# A helical minibinder for a Kribbella COG4315 protein

The target was a predicted lipoprotein of the COG4315 family from Kribbella, or possibly one domain of it.

Target sequence: MPPTEAPGTTPPGDDGTERAVVVKGGTTKLGPTAVDAEGFTLYLSTLDGTDPPVSVCNTKTCLSAWKPVYVRDGAPVAGAGVEQSKLGTVVRRDKDVQATLGGWPLYRFAKDQKPGDVLGEGLKGTWHAISPEGKKAVASTP

The starting design was a minibinder of 69 residues: GEEEEEAEEQVEMLIDLFQALAEENDGGPSFVIEKIRRKMKKSLSPRTYARAYRRFLRFVKEYAKKKAQ

Predicted complex (target, then binder):
């Protein structure tokens, strides 16, 4: 029995470990902005509930534009610039679990093409990029 | 038009919020109604607010009748 148990093959991936959702601080033209692991802007809807968290973006139309930040395993993980204590989850109507920041359910905007895009900001008067502190990201106002 | 569809969608979302909070909130319907009203006023344009609130209150009235059955 030749031992090939020390194969040059890389170990099987830690495939379970990439399921963690990361929320970290970034910067856009709006100032400090929470982003996902890939650097894409995260958003809130002012129509969602926050105390307790409630996500009300549930129609096909809404979900085609606004992609919930789903938590598939464990809890969301704070990266640099975000406090872990401000991260949480909400169970959606369809029983999927969505990450929250400052009590706000988190979304990506489907038409953002690259890190730093904020194409969803201000849409319908209710969609806004979220700050790393869990509030609306505020463009500088003199 | 698109503004009318947008306003209708926003009212539906606020109705969904009301239902979720009313089922979990011990403060009773009036507390939840006021919370939704404040959210409407802060979130909706002035021209959609009054219509949206009237439709919302009509829903709440029907919701209360169904709960009494």
């Amino acid at each position: 029995m030749p031992p090939t148990e020390a194969p040059g093959t890389t170990p099987p991936g830690d495939d379970g470990t990439e399921r963690a959702v990361v929320v970290k601080g970034g910067t856009t033209k709006l100032g400090p902005t929470a982003v996902d692991a890939e650097g894409f802007t995260l958003y809130l809807s002012t129509l969602d509930g926050t105390d307790p968290p409630v996500s009300v973006c549930n129609t096909k139309t809404c979900l085609s534009a606004w992609k919930p930040v789903y938590v598939r395993d464990g809890a969301p993980v704070a990266g640099a610039g975000v406090e872990q204590s401000k991260l949480g989850t909400v169970v959606r109507r369809d029983k999927d679990v969505q990450a929250t920041l400052g009590g706000w359910p988190l979304y990506r905007f489907a038409k953002d093409q690259k890190p730093g895009d904020v194409l969803g900001e201000g849409l319908k008067g209710t969609w806004h990029a979220i700050s790393p502190e869990g509030k609306k990201a505020v463009a500088s106002t003199p | 038009g698109e503004e009318e569809e947008e306003a209708e969608e926003q009212v539906e979302m606020l109705i969904d919020l009301f239902q979720a909070l009313a089922e979990e909130n011990d403060g009773g319907p009036s507390f939840v109604i006021e919370k939704i009203r404040r959210k409407m006023k802060k979130s909706l344009s002035p021209r959609t607010y009054a219509r949206a609130y009237r439709r919302f209150l009509r829903f709440v009235k029907e919701y209360a009748k169904k709960k009494a059955q």

The site on the target consisted mostly of loops. A stretch from Thr46 to Thr59 offered hydrophobic side chains and exposed backbone, with Cys62, Arg93 and Lys124 nearby. The binder laid its first helix across this surface, and its second helix reached the loop around target Leu47. All structures and binding outcomes described here were computed, not measured. Each variant was made from the best design up to that point, the working design, and compared with it.

## Helix 1 and the hydrophobic loop surface

The run began with Ala20→Val, at a helix 1 position that rested against target Val54. In terms of predicted binding, this was an improvement over the starting design. The valine kept the same partner, and its extra methyl groups may have covered that hydrophobic side chain more fully, although binder Leu17 lost touch with target Val56. Val20 was carried forward.

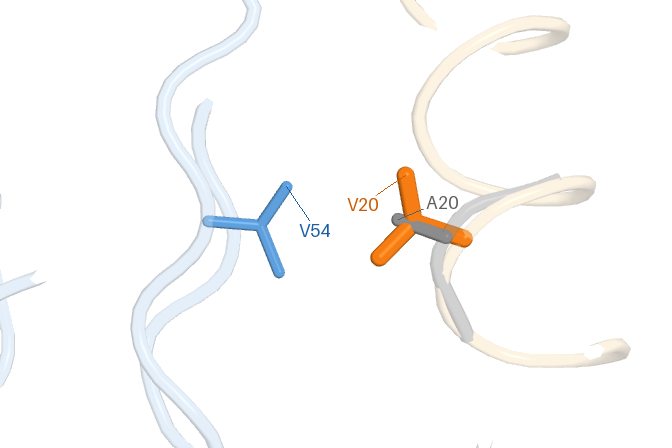
Ala20→Val beside target Val54, with the old side chain in gray, the new one in orange and target residues in blue. Each close-up shows one of several predicted models, with close polar atoms joined by dashes; the description keeps to bonds found in a majority of the models.

Asp16→Tyr/Leu21→Ser changed two helix 1 residues. Asp16, initially in a salt bridge with target Arg93, by now only grazed that residue and Val56, while Leu21 lay against target Pro52. Computationally, this binder bound very unfavorably compared with the working design, and it could not be placed on the target with confidence. Serine would leave Pro52 poorly covered, but this variant alone could not separate the two mutations.

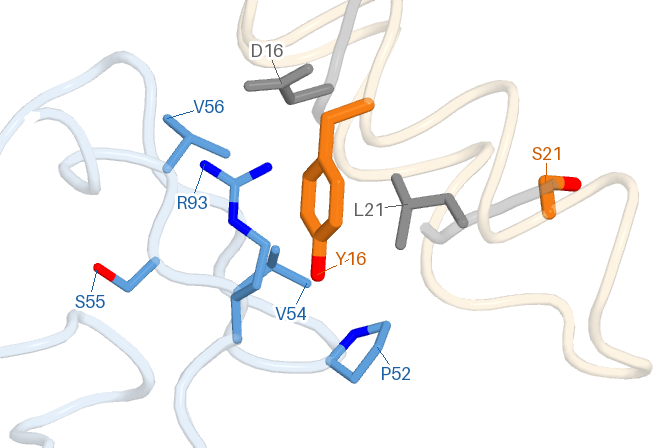
Asp16→Tyr/Leu21→Ser laid onto the earlier design's pose, with target Pro52, Val54, Val56 and Arg93.

Met13→Glu altered a helix 1 side chain that reached target Leu47, Val56 and Cys62. Binding dropped in the model. The glutamate still met Leu47 and Val56 but no longer reached Cys62. Methionine is flexible and nonpolar, and a carboxylate in its place probably paid for shedding water in hydrophobic surroundings.

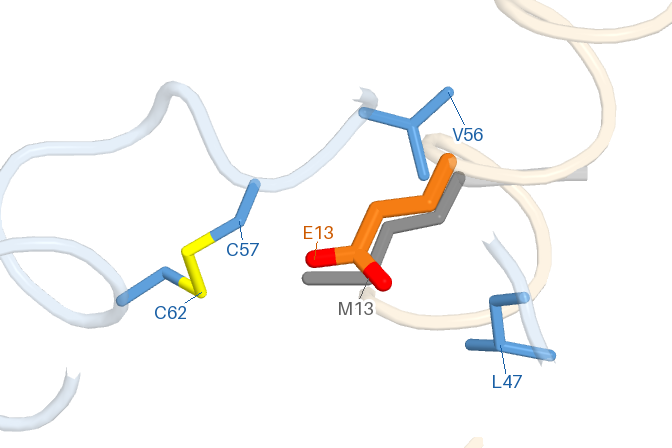
Met13→Glu among target Leu47, Val56, Cys57 and Cys62.

Gln10→Ser/Lys39→Leu involved both helices. Each original residue lay against target Leu47, with Gln10 hydrogen bonding to the target backbone at Lys124, and Lys39 to the backbone at Thr46 and Asp48. The pair yielded a binder predicted to grip far less firmly, with no reliable binding mode. Serine is probably too short to reach its partner, and a leucine side chain cannot donate hydrogen bonds, so either could have been responsible.

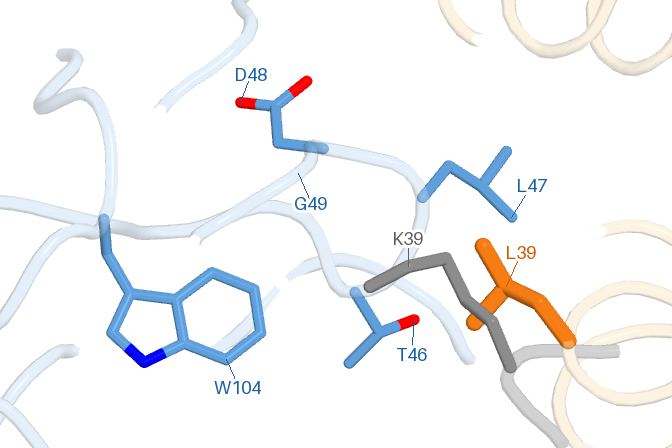
Lys39→Leu with target Thr46, Leu47, Asp48, Gly49 and Trp104.

Leu14→Glu, in helix 1, replaced another residue in contact with target Leu47. For predicted binding it was a large step backward, and the model settled on no convincing complex. Leucine against leucine is a classic hydrophobic contact, and a charge here probably disrupted the cover that the binder formed around Leu47.

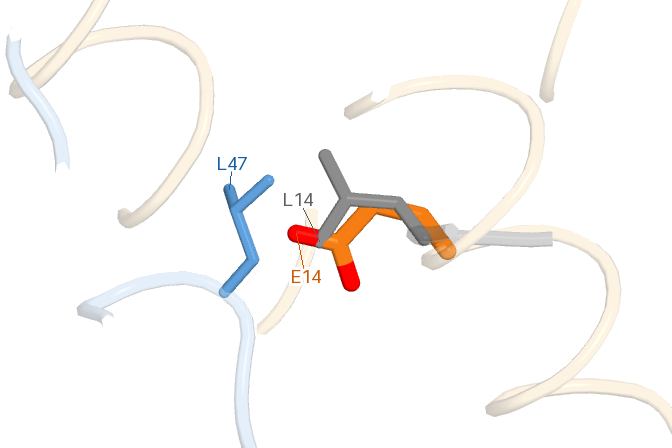
Leu14→Glu laid onto the earlier design's pose, next to target Leu47.

Glu3→Thr/Asp16→Tyr combined a change in the binder's N-terminal loop, which made no lasting contact with the target, with another try at the aspartate that skimmed target Val56 and Arg93. Computationally, this binder bound more favorably than the working design. Thr3 also stayed clear of the target, whereas Tyr16 settled against Val56 and Arg93. An aromatic ring suits both a valine and the long, flat-tipped side chain of arginine, so the tyrosine was the likelier contributor, though it was never tested alone. The result also cast suspicion on Ser21 in the earlier pair. Both mutations joined the working design.

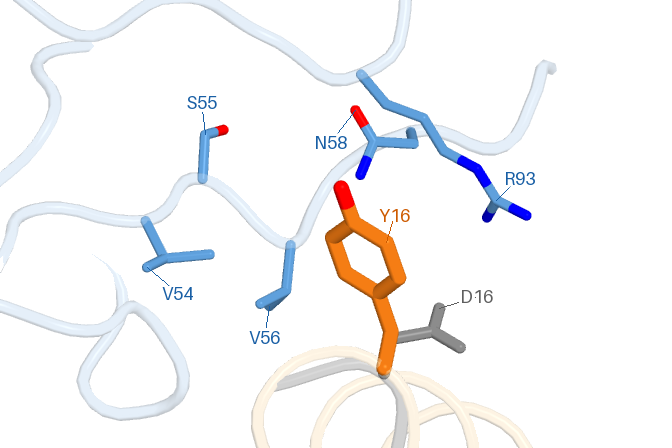
Asp16→Tyr with target Val54, Ser55, Val56, Asn58 and Arg93.

Met13→Ser/Tyr16→Arg exchanged the methionine lying on target Leu47, Val56 and Cys62 and the tyrosine lying on Val56 and Arg93. Modelled binding fell sharply, leaving no well-defined arrangement of the two chains. Serine would vacate much of the hydrophobic patch, and arginine would bring a positive charge up to target Arg93. Both were plausible liabilities, and their shares could not be told apart.

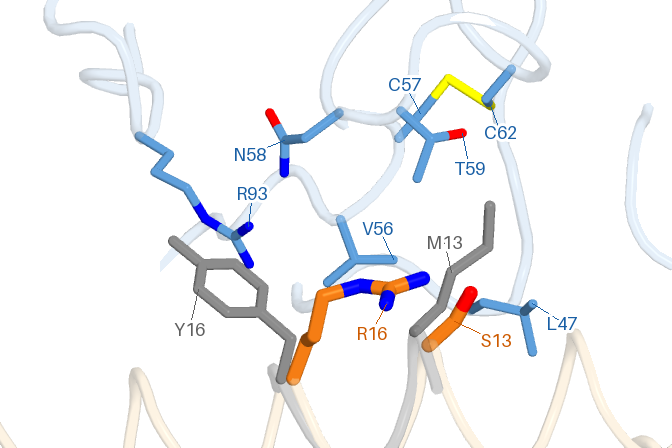
Met13→Ser/Tyr16→Arg with target Leu47, Val56, Cys62 and Arg93.

## The flanks of the site, at target Lys124 and Pro52

Gln10→Lys revisited the residue that touched target Leu47 and hydrogen bonded to the backbone of target Lys124. It gave a binder expected to grip more firmly than the working design. The lysine preserved both interactions and also lay against Lys124 itself. Two lysines might seem poor neighbours, but their hydrocarbon stems can pack together, and binder Glu9, already paired with Lys124, may have tempered the charge. Lys10 was kept.

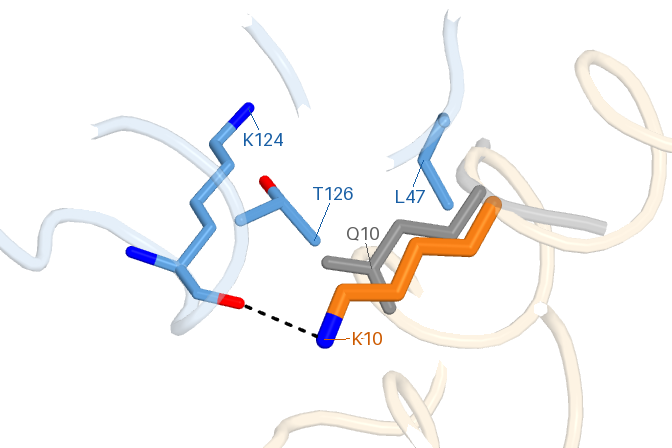
Gln10→Lys with target Leu47, Lys124 and Thr126.

Asn25→His changed a helix 1 residue that had no persistent partner on the target. In predicted binding, it was neither a gain nor a loss. The histidine found no partner either, as would suit a position outside the interface, and it was not retained.

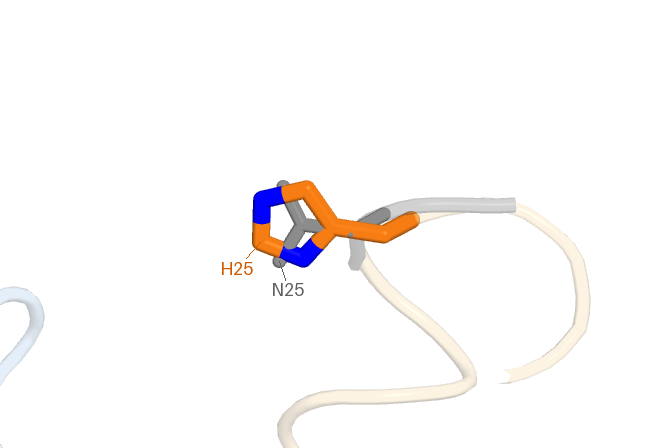
Asn25→His, with no target residue close enough to be drawn.

Lys10→Arg kept the positive charge at the position touching target Leu47, Lys124 and the Lys124 backbone. In the calculations, this binder bound much less favorably than the working design. Arginine still touched Leu47 but lost both the packing and the hydrogen bond at Lys124, and a new hydrogen bond from binder Glu9 to target Thr59 did not compensate. The broad guanidinium group apparently could not fit where the slimmer glutamine and lysine had, which suggested that shape mattered more than charge.

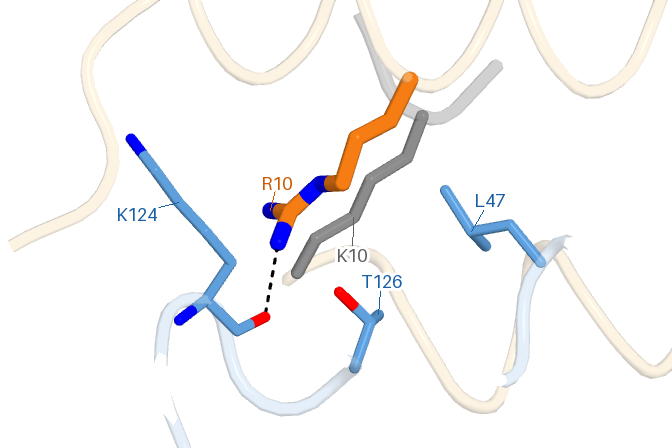
Lys10→Arg with target Leu47, Lys124 and Thr126.

Asn25→His/Lys35→Arg paired the same outlying position with a helix 2 lysine that had originally hydrogen bonded to the backbone of target Asp51 but now only brushed that residue. Binding held steady in the model. His25 again stayed off the target, and Arg35 hydrogen bonded to the backbone of target Thr50. At the edge of a site, such a bond may do little more than replace one to water. The working design was unchanged.

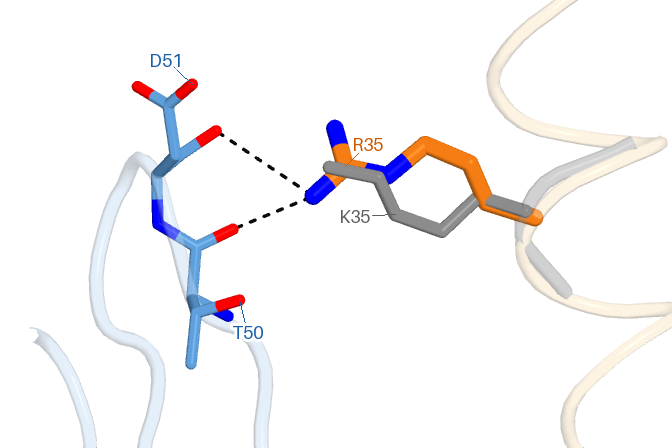
Lys35→Arg near target Thr50 and Asp51.

Leu21→Tyr put an aromatic residue where leucine had rested on target Pro52. The resulting binder was predicted to grip about as firmly as the working design. Tyrosine spread over target Asp51, Pro52 and Val54 and hydrogen bonded to the backbone at Thr50 and Pro52. The contacts did not explain why this richer interface brought no gain, and Leu21 stayed.

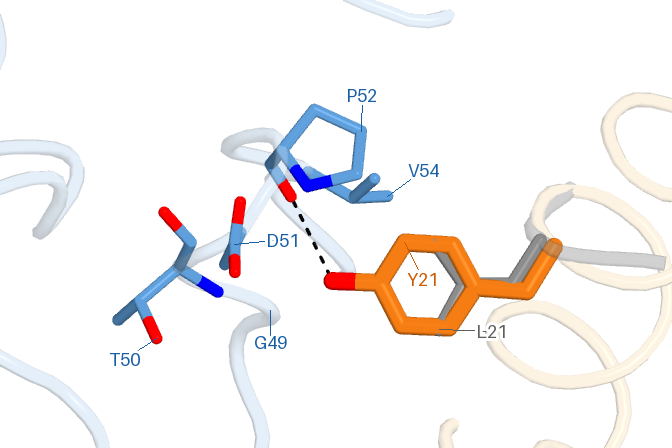
Leu21→Tyr with target Gly49, Thr50, Asp51, Pro52 and Val54.

Leu21→Pro replaced the same leucine beside target Pro52. This was a major step backward in predicted binding, with no trustworthy placement of the binder. Proline lacks the amide hydrogen needed within a helix, so it probably distorted helix 1 as well as shortening the reach toward Pro52. Taken with the serine and tyrosine variants, it suggested that the position needed a sizeable side chain on an intact helix.

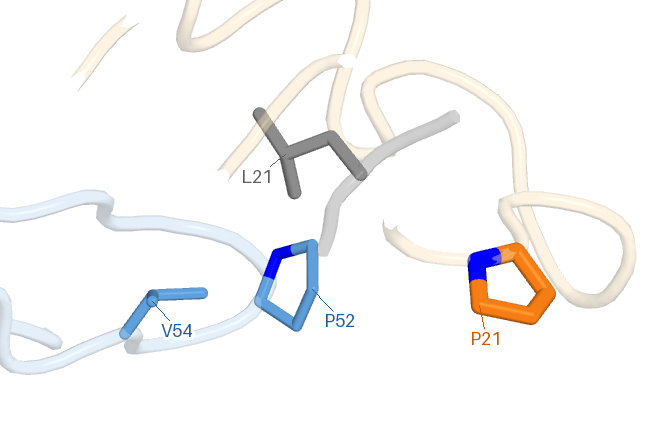
Leu21→Pro laid onto the earlier design's pose, with target Pro52 and Val54.

## Charged side chains on helices 1 and 2

Glu9→Val/Lys39→Thr changed the helix 1 glutamate that formed a salt bridge with target Lys124, along with the helix 2 lysine that touched target Leu47 and bonded to the backbone at Thr46 and Asp48. Computationally, the variant bound far less favorably than the working design, and its position on the target was uncertain. Valine cannot form a salt bridge, threonine lacks lysine's reach, and both are β-branched residues with modest helix propensity. Any of these could have contributed.

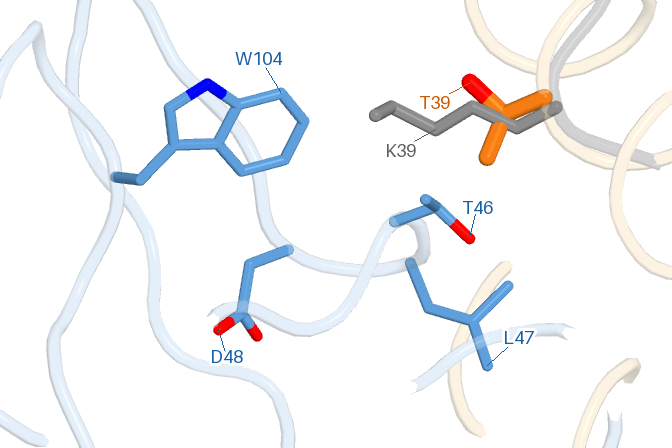
Lys39→Thr laid onto the earlier design's pose, with target Thr46, Leu47, Asp48 and Trp104.

Lys35→Arg/Arg47→Ala altered the lysine that brushed target Asp51 and the binder's own Arg47, in helix 3, which had no regular contact with the target. Modelled binding stayed about level. Arg35 bonded this time to the backbone of Asp51, and Ala47 remained away from the target. The change of partner for Arg35 suggested a mobile, peripheral interaction. Neither mutation was adopted.

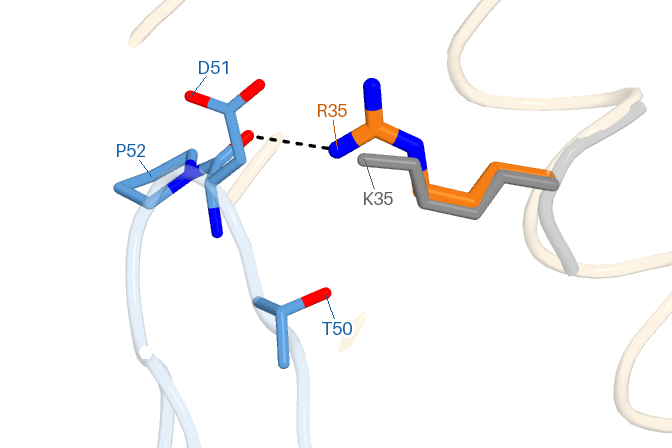
Lys35→Arg with target Thr50, Asp51 and Pro52.

Glu9→Ala tested the salt-bridge partner of target Lys124 on its own. It produced a binder expected to grip far less firmly, with no dependable docking geometry. Alanine is well suited to helices, so the missing carboxylate was the likely cause, perhaps all the more because binder Lys10 lay against the same target lysine. Losing Glu9 could therefore have sufficed to explain the earlier Glu9→Val/Lys39→Thr result.

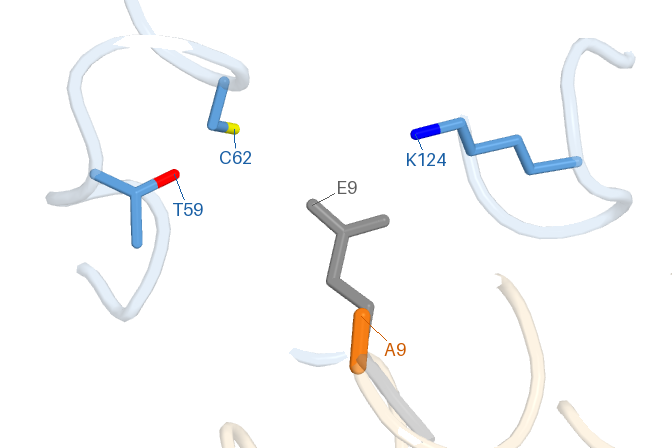
Glu9→Ala laid onto the earlier design's pose, with target Thr59, Cys62 and Lys124.

Val20→Ala/Lys35→Arg restored the original residue where valine sat on target Val54, and again replaced the lysine at the edge of target Asp51. In terms of predicted binding, the pair was neither a gain nor a loss. Ala20 still touched Val54, and Arg35 bonded to the Asp51 backbone. Valine's early advantage may have mattered less once other contacts had been added, or the arginine may have offset its loss; the contacts did not settle which. The working design kept Val20 and Lys35.

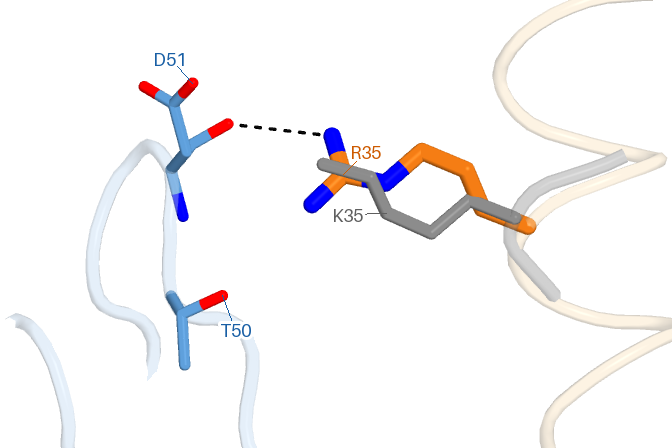
Lys35→Arg beside target Thr50 and Asp51.

## The interface as a whole

The best design carried Glu3→Thr/Gln10→Lys/Asp16→Tyr/Ala20→Val. It was predicted to bind far better than the starting design, and its interface was modelled with confidence.

Final sequence: GETEEEAEEKVEMLIYLFQVLAEENDGGPSFVIEKIRRKMKKSLSPRTYARAYRRFLRFVKEYAKKKAQ

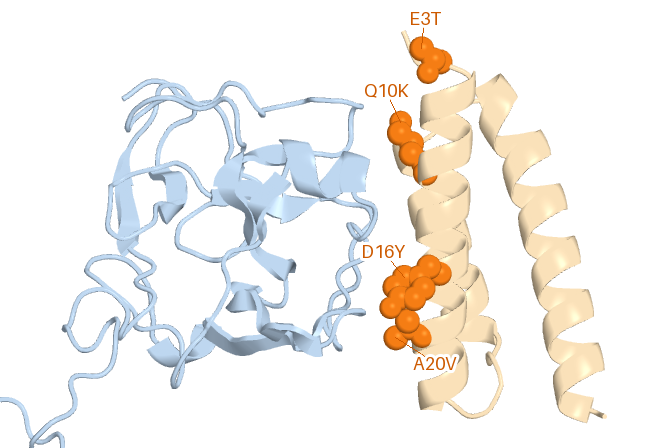
The whole final complex, with the target in pale blue, the binder in pale orange and side chains that differ from the start as orange spheres.

The predictions favored a hydrophobic face on binder helix 1, with Met13, Leu14 and Leu17 covering the surface around target Leu47, Val54 and Val56. Leu17 was never varied, but glutamate at either 13 or 14 was unfavorable. The preferred design also had an aromatic residue at 16 against target Val56 and Arg93, a small hydrophobic one at 20 on Val54, and a larger one at 21 on Pro52. Leucine and tyrosine served about equally at 21, whereas proline, and probably serine, were residues to avoid.

Around that face, the predictions favored precise polar contacts. Target Lys124 called for a carboxylate at binder position 9 and a long, slender hydrogen-bond donor at 10, where lysine outdid glutamine and arginine fared badly. Binder Lys39, reaching the target backbone at Thr46 and Asp48, looked worth preserving, although it was only ever changed alongside another residue. The substitutions tried at binder positions 25, 35 and 47 made little predicted difference, and extra hydrogen bonds to the rim at target Thr50 to Pro52 brought no clear benefit.